The target was a DUF6879 domain-containing protein from Streptomyces, and its sequence here may cover only one domain.

Target sequence: MLEQSALELVASQGERLPIEAYRRDFRRYRGDVRGRHSWKLERRQDFEEQDASWEAFRHGRWEEALRLLEDEREDLEKAVQRDRERSTAFHRVRVVEEPLTPYLHWELHALRVQAECGKKIRVVGPAQVAAFEAGGPLPEVVVVGDQVLYQVLYTEAGSLDGAVRFLEPGLVRRWGDFIRTLYETGEDVLPFFARSVAHLRPPQTKAE

Starting binder: GDDDDEIDEILERINRFLMRAIRIAERMLEEMRRDGESDEVREALEEMLETLRRMLRALKRLMGIGYF

Folding the sequences together gives this model.
Amino acid sequence: MLEQSALELVASQGERLPIEAYRRDFRRYRGDVRGRHSWKLERRQDFEEQDASWEAFRHGRWEEALRLLEDEREDLEKAVQRDRERSTAFHRVRVVEEPLTPYLHWELHALRVQAECGKKIRVVGPAQVAAFEAGGPLPEVVVVGDQVLYQVLYTEAGSLDGAVRFLEPGLVRRWGDFIRTLYETGEDVLPFFARSVAHLRPPQTKAE
Amino acid sequence: GDDDDEIDEILERINRFLMRAIRIAERMLEEMRRDGESDEVREALEEMLETLRRMLRALKRLMGIGYF
Repeated sequence: MLEQSALELVASQGERLPIEAYRRDFRRYRGDVRGRHSWKLERRQDFEEQDASWEAFRHGRWEEALRLLEDEREDLEKAVQRDRERSTAFHRVRVVEEPLTPYLHWELHALRVQAECGKKIRVVGPAQVAAFEAGGPLPEVVVVGDQVLYQVLYTEAGSLDGAVRFLEPGLVRRWGDFIRTLYETGEDVLPFFARSVAHLRPPQTKAE
Repeated sequence: GDDDDEIDEILERINRFLMRAIRIAERMLEEMRRDGESDEVREALEEMLETLRRMLRALKRLMGIGYF
């Protein structure tokens, strides 16, 4: 069922977690997953990311930003291998609007490296989600296995601000199925990158 | 538990410190290039910056961030 009301997230029906508790809770559920997949929907077109590569990019150091992304390959490969040993994968659906924001241009380079290391990442356009956005933009969501759903919270500026955790099995299943359906219709990030991103000049960002 | 919360809080503080230190080091390097500082001082700062970045990568692994 893809009716928008079946996907409604009511904060009072979940548990609000500050950032530290969210990260610890996520690590626990993620580490316990066996034989079930996880699903992330990422809708915002920009974030205030605490990431060294993004920081380098913001200061106009494009080549260094890309080098820093390449430096993560070994860790990414180990993470993918650990998932394979547990018969699980973490799937990301990235909603991409064009023209790309500077953040999203940088992020697509990061997602390219991740996908080259084995991460499961697909892109959808705004038209593919429009039917589900009559009541407003889709939230930022992570579903870990079949056990937990997080509505990830961000400040207006785009900084991580914790999450609301939901444990009701029906809601968790409906969101997992929804993101899976989007994933199945999406384009793998690697061909998307090759067609739509690889030819772009470095984005214009002002260092502060 | 309570001990886990304290550890995670400390890790978050370290993360913020490393990001700030990296930003400061990058600013110092830009100023040094503009002002023509000695190669020896610049190279030491570049080495420090690389070390801070490696520490941040290790911290991301401990906290389970940056993969999602």

The starting design was a 68-residue minibinder with two helices and a short C-terminal loop, and it had no reliably modelled position on the target. All structures and changes in binding described here came from computation, not experiment. Mutations always refer to the binder, and each variant was compared with the working design, the best one up to that point.

## Variant 1: M19F

M19 lay in the first helix, with no contacts that could be assigned in the unplaced starting design. Phenylalanine was predicted to be beneficial, and the variant became the working design. F19 rested against target Q50, D51 and E55, where its broad, rigid ring may have helped settle the helix.

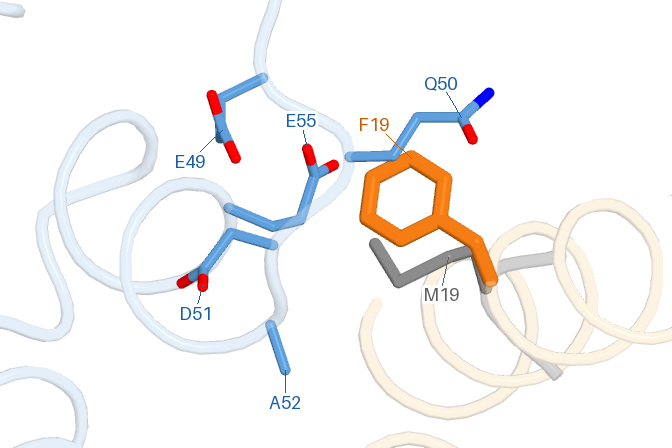
M19F near target Q50, D51 and E55, with the old side chain in gray, the new one in orange and target residues in blue. Throughout, dashed lines are the polar contacts of just the one model drawn; some don't hold up in repeat predictions, and the text doesn't count them.

## Variant 2: D8Q

D8, early in the first helix, formed salt bridges with target R24 and R27. Its replacement was predicted to be neutral and was not kept. Q8 hydrogen-bonded to target R27, while binder Y67 lost contact with target E72. An uncharged polar group apparently served about as well here as an acid.

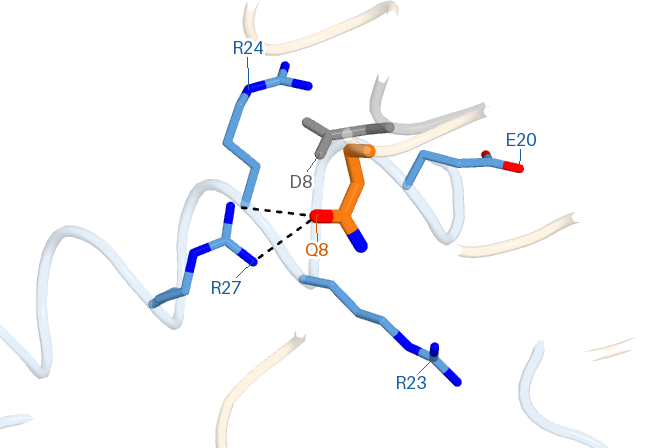
D8Q with target E20, R23, R24 and R27.

## Variant 3: R23N

Binder R23, in the first helix, leaned on target E55 and formed a salt bridge with it, although it also lay near the positive target R58. The asparagine variant was predicted to bind worse and was dropped. It could not be placed reliably. Asparagine is short, uncharged and a poor helix former, any of which could have mattered.

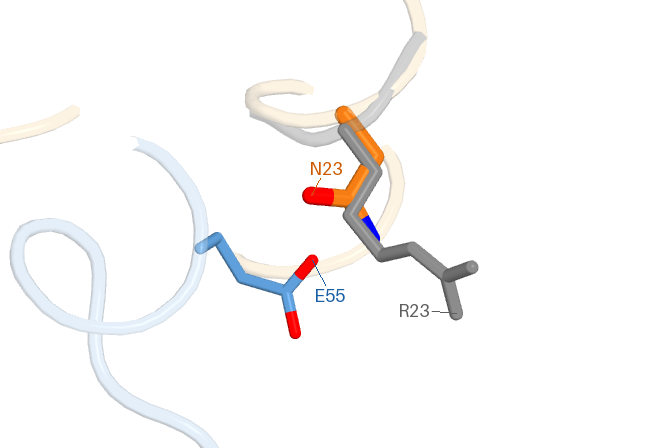
Binder R23N beside target E55.

## Variant 4: I22Y

I22, in the first helix, only grazed target A52. Tyrosine left predicted binding about the same, so isoleucine stayed. Y22 made fuller contact with target A52, and binder K60 paired with target E72. However, binder F19 lost target E55 and binder R53 lost target L68, so the larger ring seemed to trade some contacts for others.

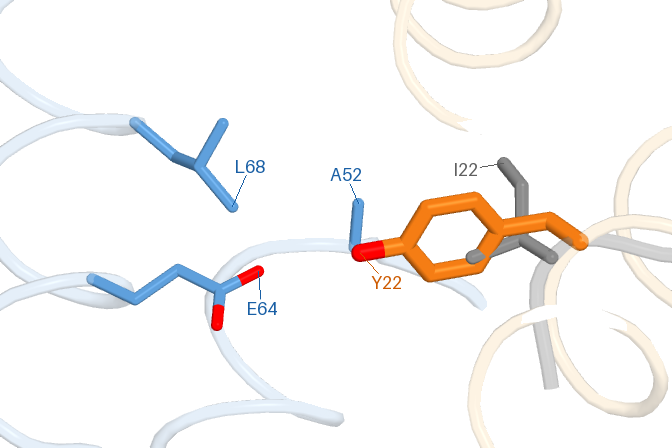
I22Y with target A52, E64 and L68.

## Variant 5: R57Y

R57, in the second helix, lightly brushed target D71, E72 and D75. Tyrosine brought a large predicted loss and was rejected. No dependable pose remained. A flexible positive side chain probably suited this acidic patch far better than a bulky neutral ring, even without close contact.

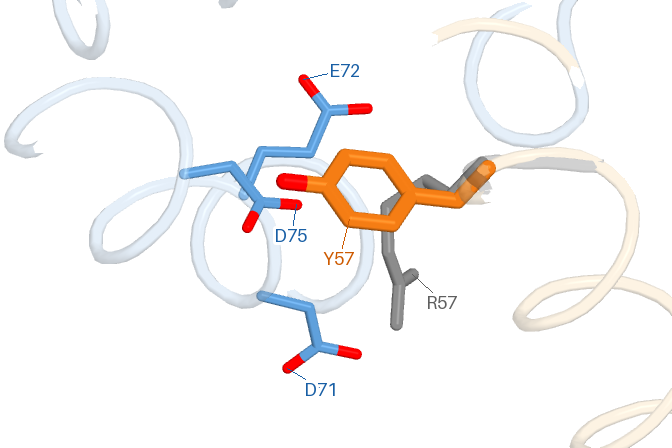
R57Y, laid onto the earlier design's pose, with target D71, E72 and D75.

## Variant 6: E26D+R33S+G64A

In the first helix, E26 formed a salt bridge with target R61 but lay near the acidic target E55 and E64, while R33 skimmed target R61. G64, in the terminal loop, grazed target F26 and R27.

The combination was predicted to be neutral and was set aside. D26 kept the salt bridge and rested against target E55 and H59, S33 made no lasting contact, and A64 brushed target R27. Shortening the acid still left a negative charge beside target E55, which may explain why little changed.

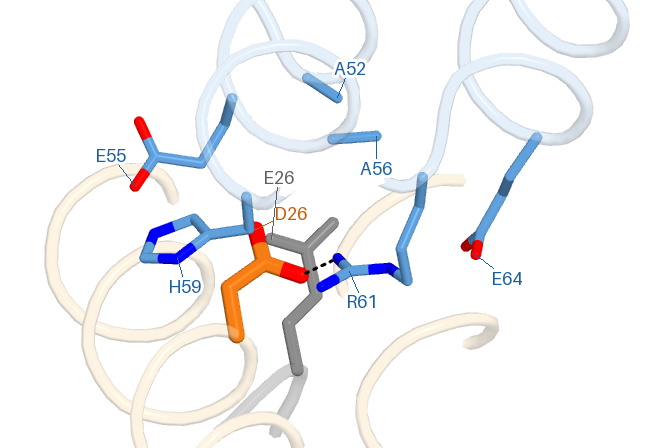
E26D with target A52, E55, A56, H59, R61 and E64.

## Variant 7: R33G

This variant changed only R33, with its marginal contact to target R61. Predicted binding was essentially unchanged, and arginine was retained. G33 had no persistent partner on the target, suggesting that the side chain had contributed little.

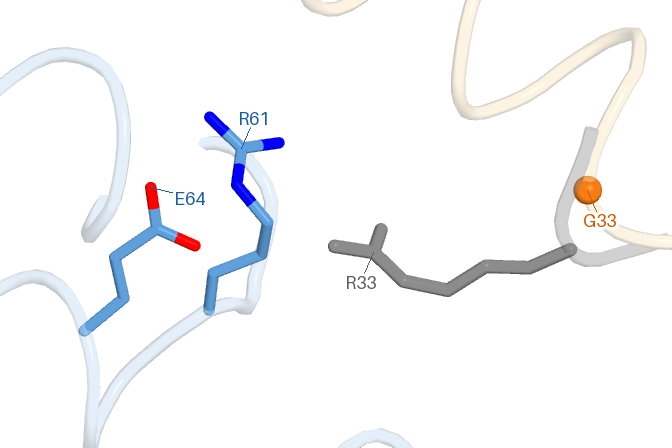
R33G with target R61 and E64.

## Variant 8: R33N

The same arginine, at the fringe of target R61, became asparagine. This too was predicted to be neutral and was not adopted. N33 stayed clear of the target. Salt bridges appeared from binder R57 to target D71 and from binder K60 to target E72, but brought no evident benefit.

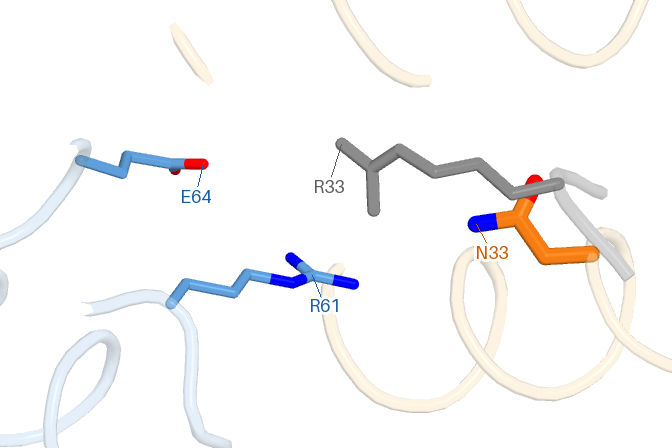
R33N with target R61 and E64.

## Variant 9: F19S+E50D+R53Q

F19 lay against target Q50, D51 and E55. In the second helix, E50 formed a salt bridge with target R67, while R53 paired with target E64 and touched target L68.

The modelled interface deteriorated sharply, and the variant was discarded. Its position on the target became uncertain. The mutations removed a ring, shortened an acid and neutralized a base, plausibly weakening both helices' hold, but their separate effects were unknown.

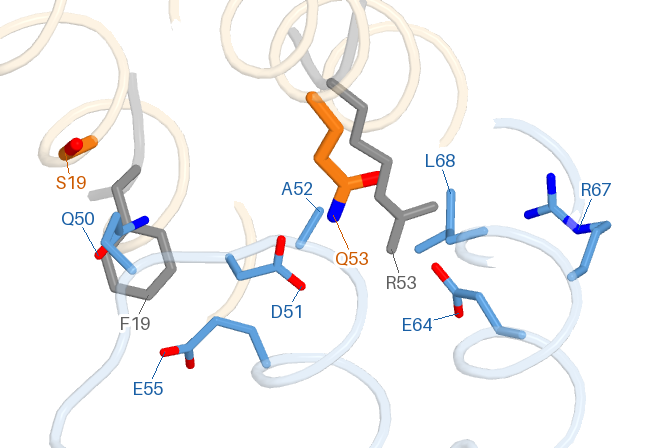
R53Q and F19S with target Q50, D51, A52, E55, E64, R67 and L68.

## Variant 10: D5A+K60M+I65T

D5, near the N-terminus, formed a salt bridge with target R24. K60, in the second helix, paired with target D51 and hydrogen-bonded to the backbone of target Q50. I65, in the loop, rested on target R23.

This variant was a much poorer predicted binder, had no trustworthy pose and was not kept. Methionine could not supply the lysine's charge or hydrogen bond, which offered one explanation, although the other mutations could also have contributed.

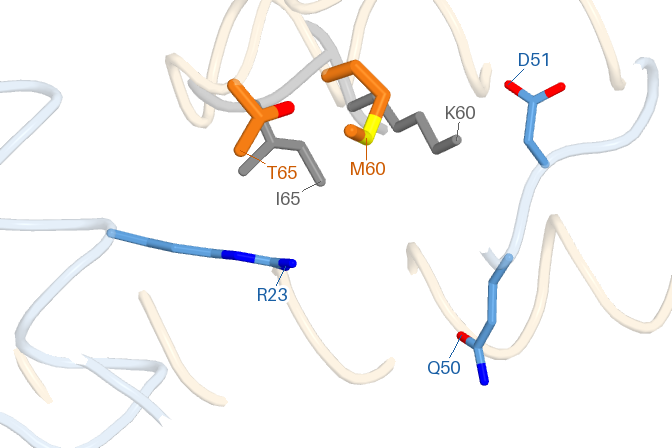
K60M and I65T with target R23, Q50 and D51.

## Variant 11: D5E+E26M

D5 was paired with target R24, and E26 with target R61, close to the like charges of target E55 and E64. Together the mutations gave a large predicted gain and entered the working design.

E5 lay against target R24 without the salt bridge, and M26 spread across target E55, A56 and H59. Binder Y67 also gained a backbone hydrogen bond to target K119. Replacing an acid among acids with a nonpolar chain probably relieved repulsion and improved packing, but neither mutation was tried alone.

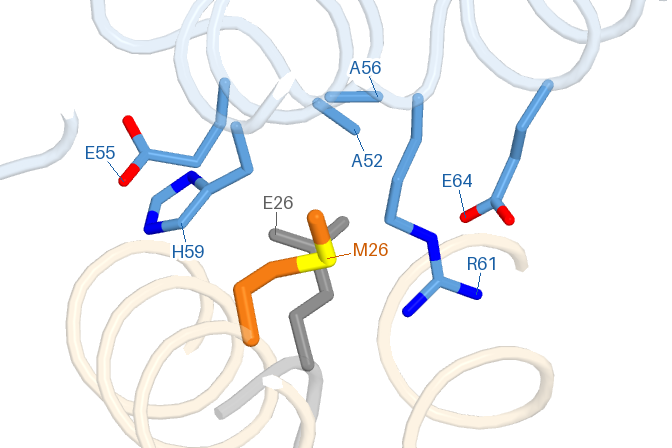
E26M with target A52, E55, A56, H59, R61 and E64.

## Variant 12: G66Y

G66, in the terminal loop, had no consistent contact with the target. With tyrosine there, the modelled interface improved, and the mutation was carried forward.

Y66 lay along target E72, D75 and L76, hydrogen-bonded to E72 and made a backbone hydrogen bond to target K119. Binder Y67 gave up target D75 and L76, and binder I65 left target R23. The loop evidently rearranged around a side chain that offered both a ring for packing and a hydroxyl for the acidic surface.

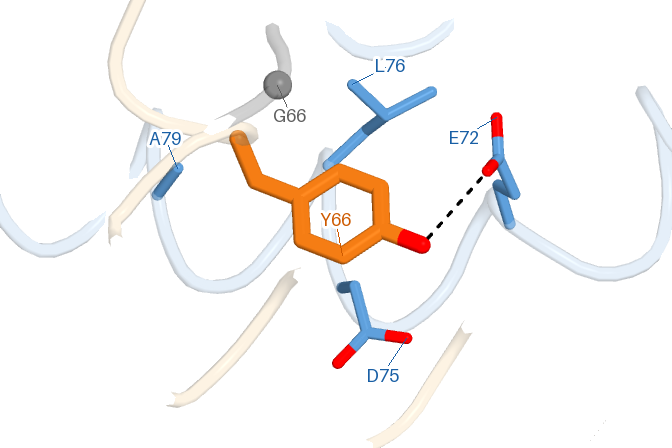
G66Y with target E72, D75, L76 and A79.

## Variant 13: L29T

L29, late in the first helix, made only glancing contact with target R61. Threonine produced neither a predicted gain nor a loss, and leucine stayed. T29 touched the same arginine just as lightly, consistent with a peripheral position. A new salt bridge from binder E46 to target R61 made no apparent difference.

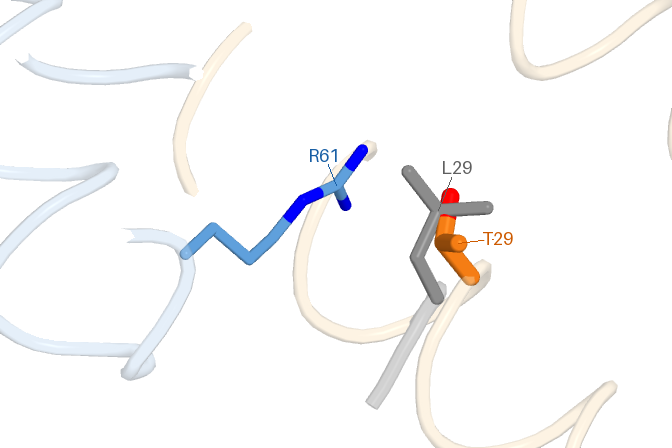
L29T beside target R61.

## Variant 14: E5L+F19M+Y67D

E5 rested on target R24, and F19 on target Q50, D51 and E55. Y67, in the loop, touched target R30, A79 and R82, hydrogen-bonding to R82 and, through the backbone, to R30.

The variant was predicted to bind better and became the working design. L5 lay against target E20 and A21. M19, the original residue, kept target Q50 and D51, so the ring was not essential in this setting. D67 preserved the contacts with target R30 and formed a salt bridge with target R82. An acid between these arginines was a plausible source of the gain, though it was never isolated.

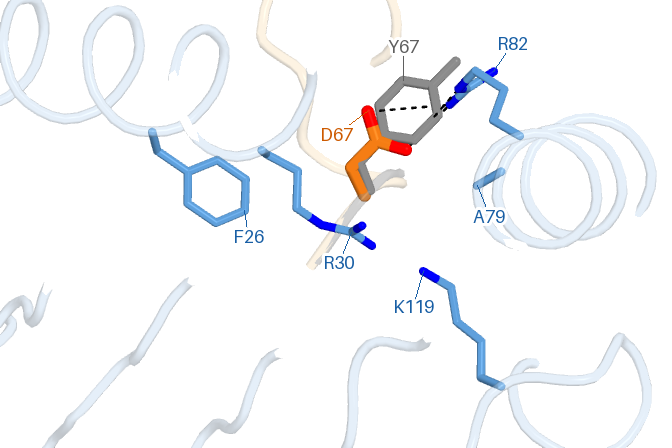
Y67D with target F26, R30, A79, R82 and K119.

## Variant 15: L5S

L5 sat against target E20 and A21. Serine was predicted to be neutral and was not taken up. S5 merely brushed target R24, which suggested that the leucine's packing had added little to the previous variant.

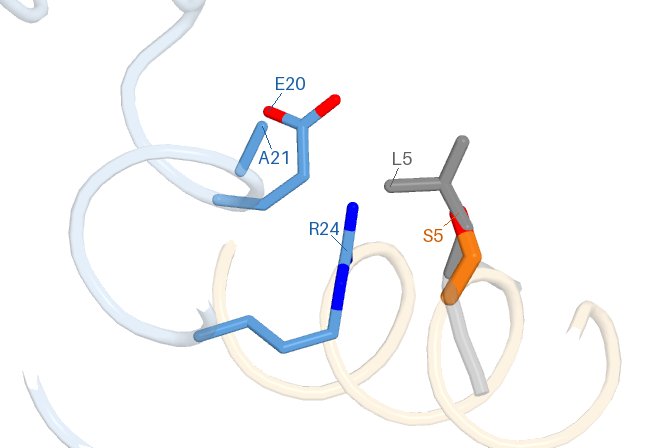
L5S with target E20, A21 and R24.

## Variant 16: E12D+R20E+M26L

In the first helix, E12 touched target I19 and E20 and formed a salt bridge with target R23. Binder R20 had no regular partner, and M26 covered target E55, A56, H59 and R61.

Predicted binding held level, and the working design stood. D12 kept the salt bridge but lay near the like charge of target E20, and binder E20 stayed off the target. L26 retained the methionine's partners except target A56, so another nonpolar side chain seemed able to do the job.

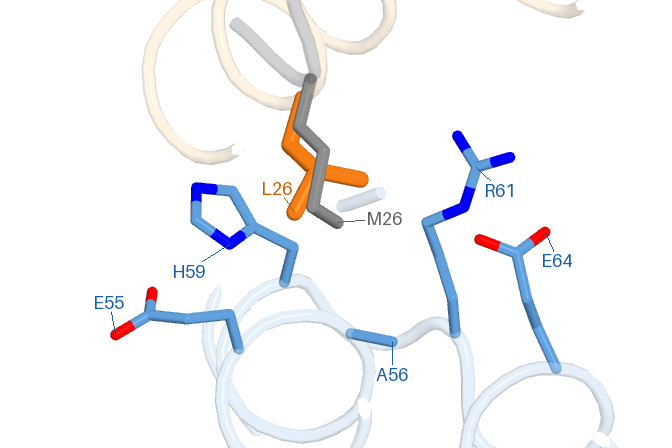
M26L with target E55, A56, H59, R61 and E64.

## Variant 17: R23K

Binder R23 now hydrogen-bonded to target Q50, besides pairing with target E55 near target R58. Lysine was predicted to be neutral, so arginine remained. K23 kept the hydrogen bond and still lay against target E55, without the salt bridge or the close approach to target R58. Given the asparagine result, a long, positive side chain seemed to matter more than that particular bridge.

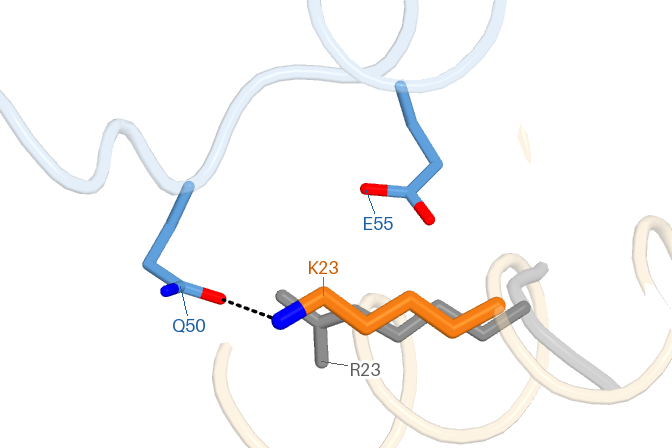
Binder R23K with target Q50 and E55.

## Variant 18: E12D+R23K+M26L

These mutations revisited binder E12, paired with target R23; binder R23, touching target Q50 and E55; and M26, lying across target E55, A56, H59 and R61. The variant was a comparable predicted binder and was not adopted.

D12 kept its salt bridge, K23 touched only target E55, and L26 again missed target A56. Each mutation preserved the side chain's general chemistry, which probably explained the tolerance.

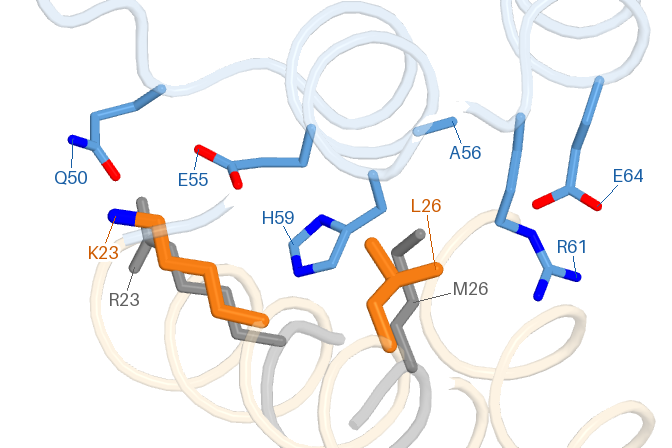
Binder M26L and R23K with target Q50, E55, A56, H59, R61 and E64.

## The final design and what the target wants

Variant 14 was the best overall. It differed from the start by D5L+E26M+G66Y+Y67D, had a confidently modelled interface and was predicted to bind far better.

Final binder: GDDDLEIDEILERINRFLMRAIRIAMRMLEEMRRDGESDEVREALEEMLETLRRMLRALKRLMGIYDF

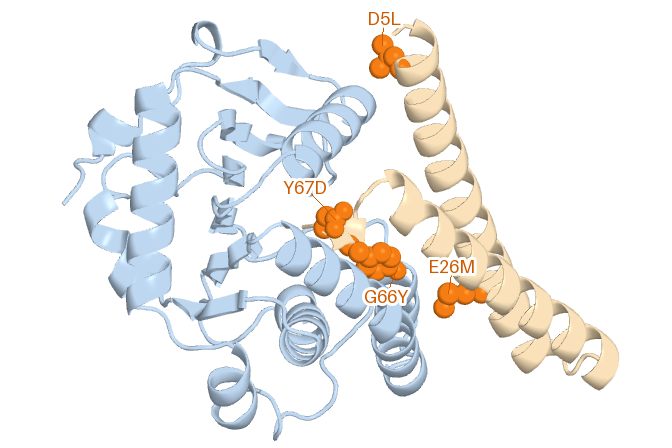
The final complex, with the target in pale blue, the binder in pale orange and side chains that differ from the start as orange spheres.

The predictions favored charges matched to each patch of this highly charged surface. On the second helix, binder R53, R57, K60 and R61 met target E64, D71, D51/E72 and D75, respectively, while binder E50 met target R67. R57 had the clearest support, since it was changed alone.

On the first helix, the models favored a long, basic residue at position 23 facing target Q50 and E55. Methionine or phenylalanine suited position 19, beside target Q50 and D51, and methionine or leucine suited position 26, beside target E55 and H59. Binder D8 and E12 paired with target R27 and R23, although glutamine also served at position 8.

In the loop, the predictions favored tyrosine at 66 against target E72, D75 and L76 and, less certainly, aspartate at 67 beside target R30 and R82. Binder F68, never varied, lay against target Y22 and F26.

Positions 5, 20, 22, 29 and 33 tolerated the substitutions that appeared in neutral variants. The predictions argued against tyrosine at 57 and asparagine at 23. Evidence from combined mutations also suggested avoiding an acid at 26, a small polar residue at 19, and loss of the positive charge at 53 or 60.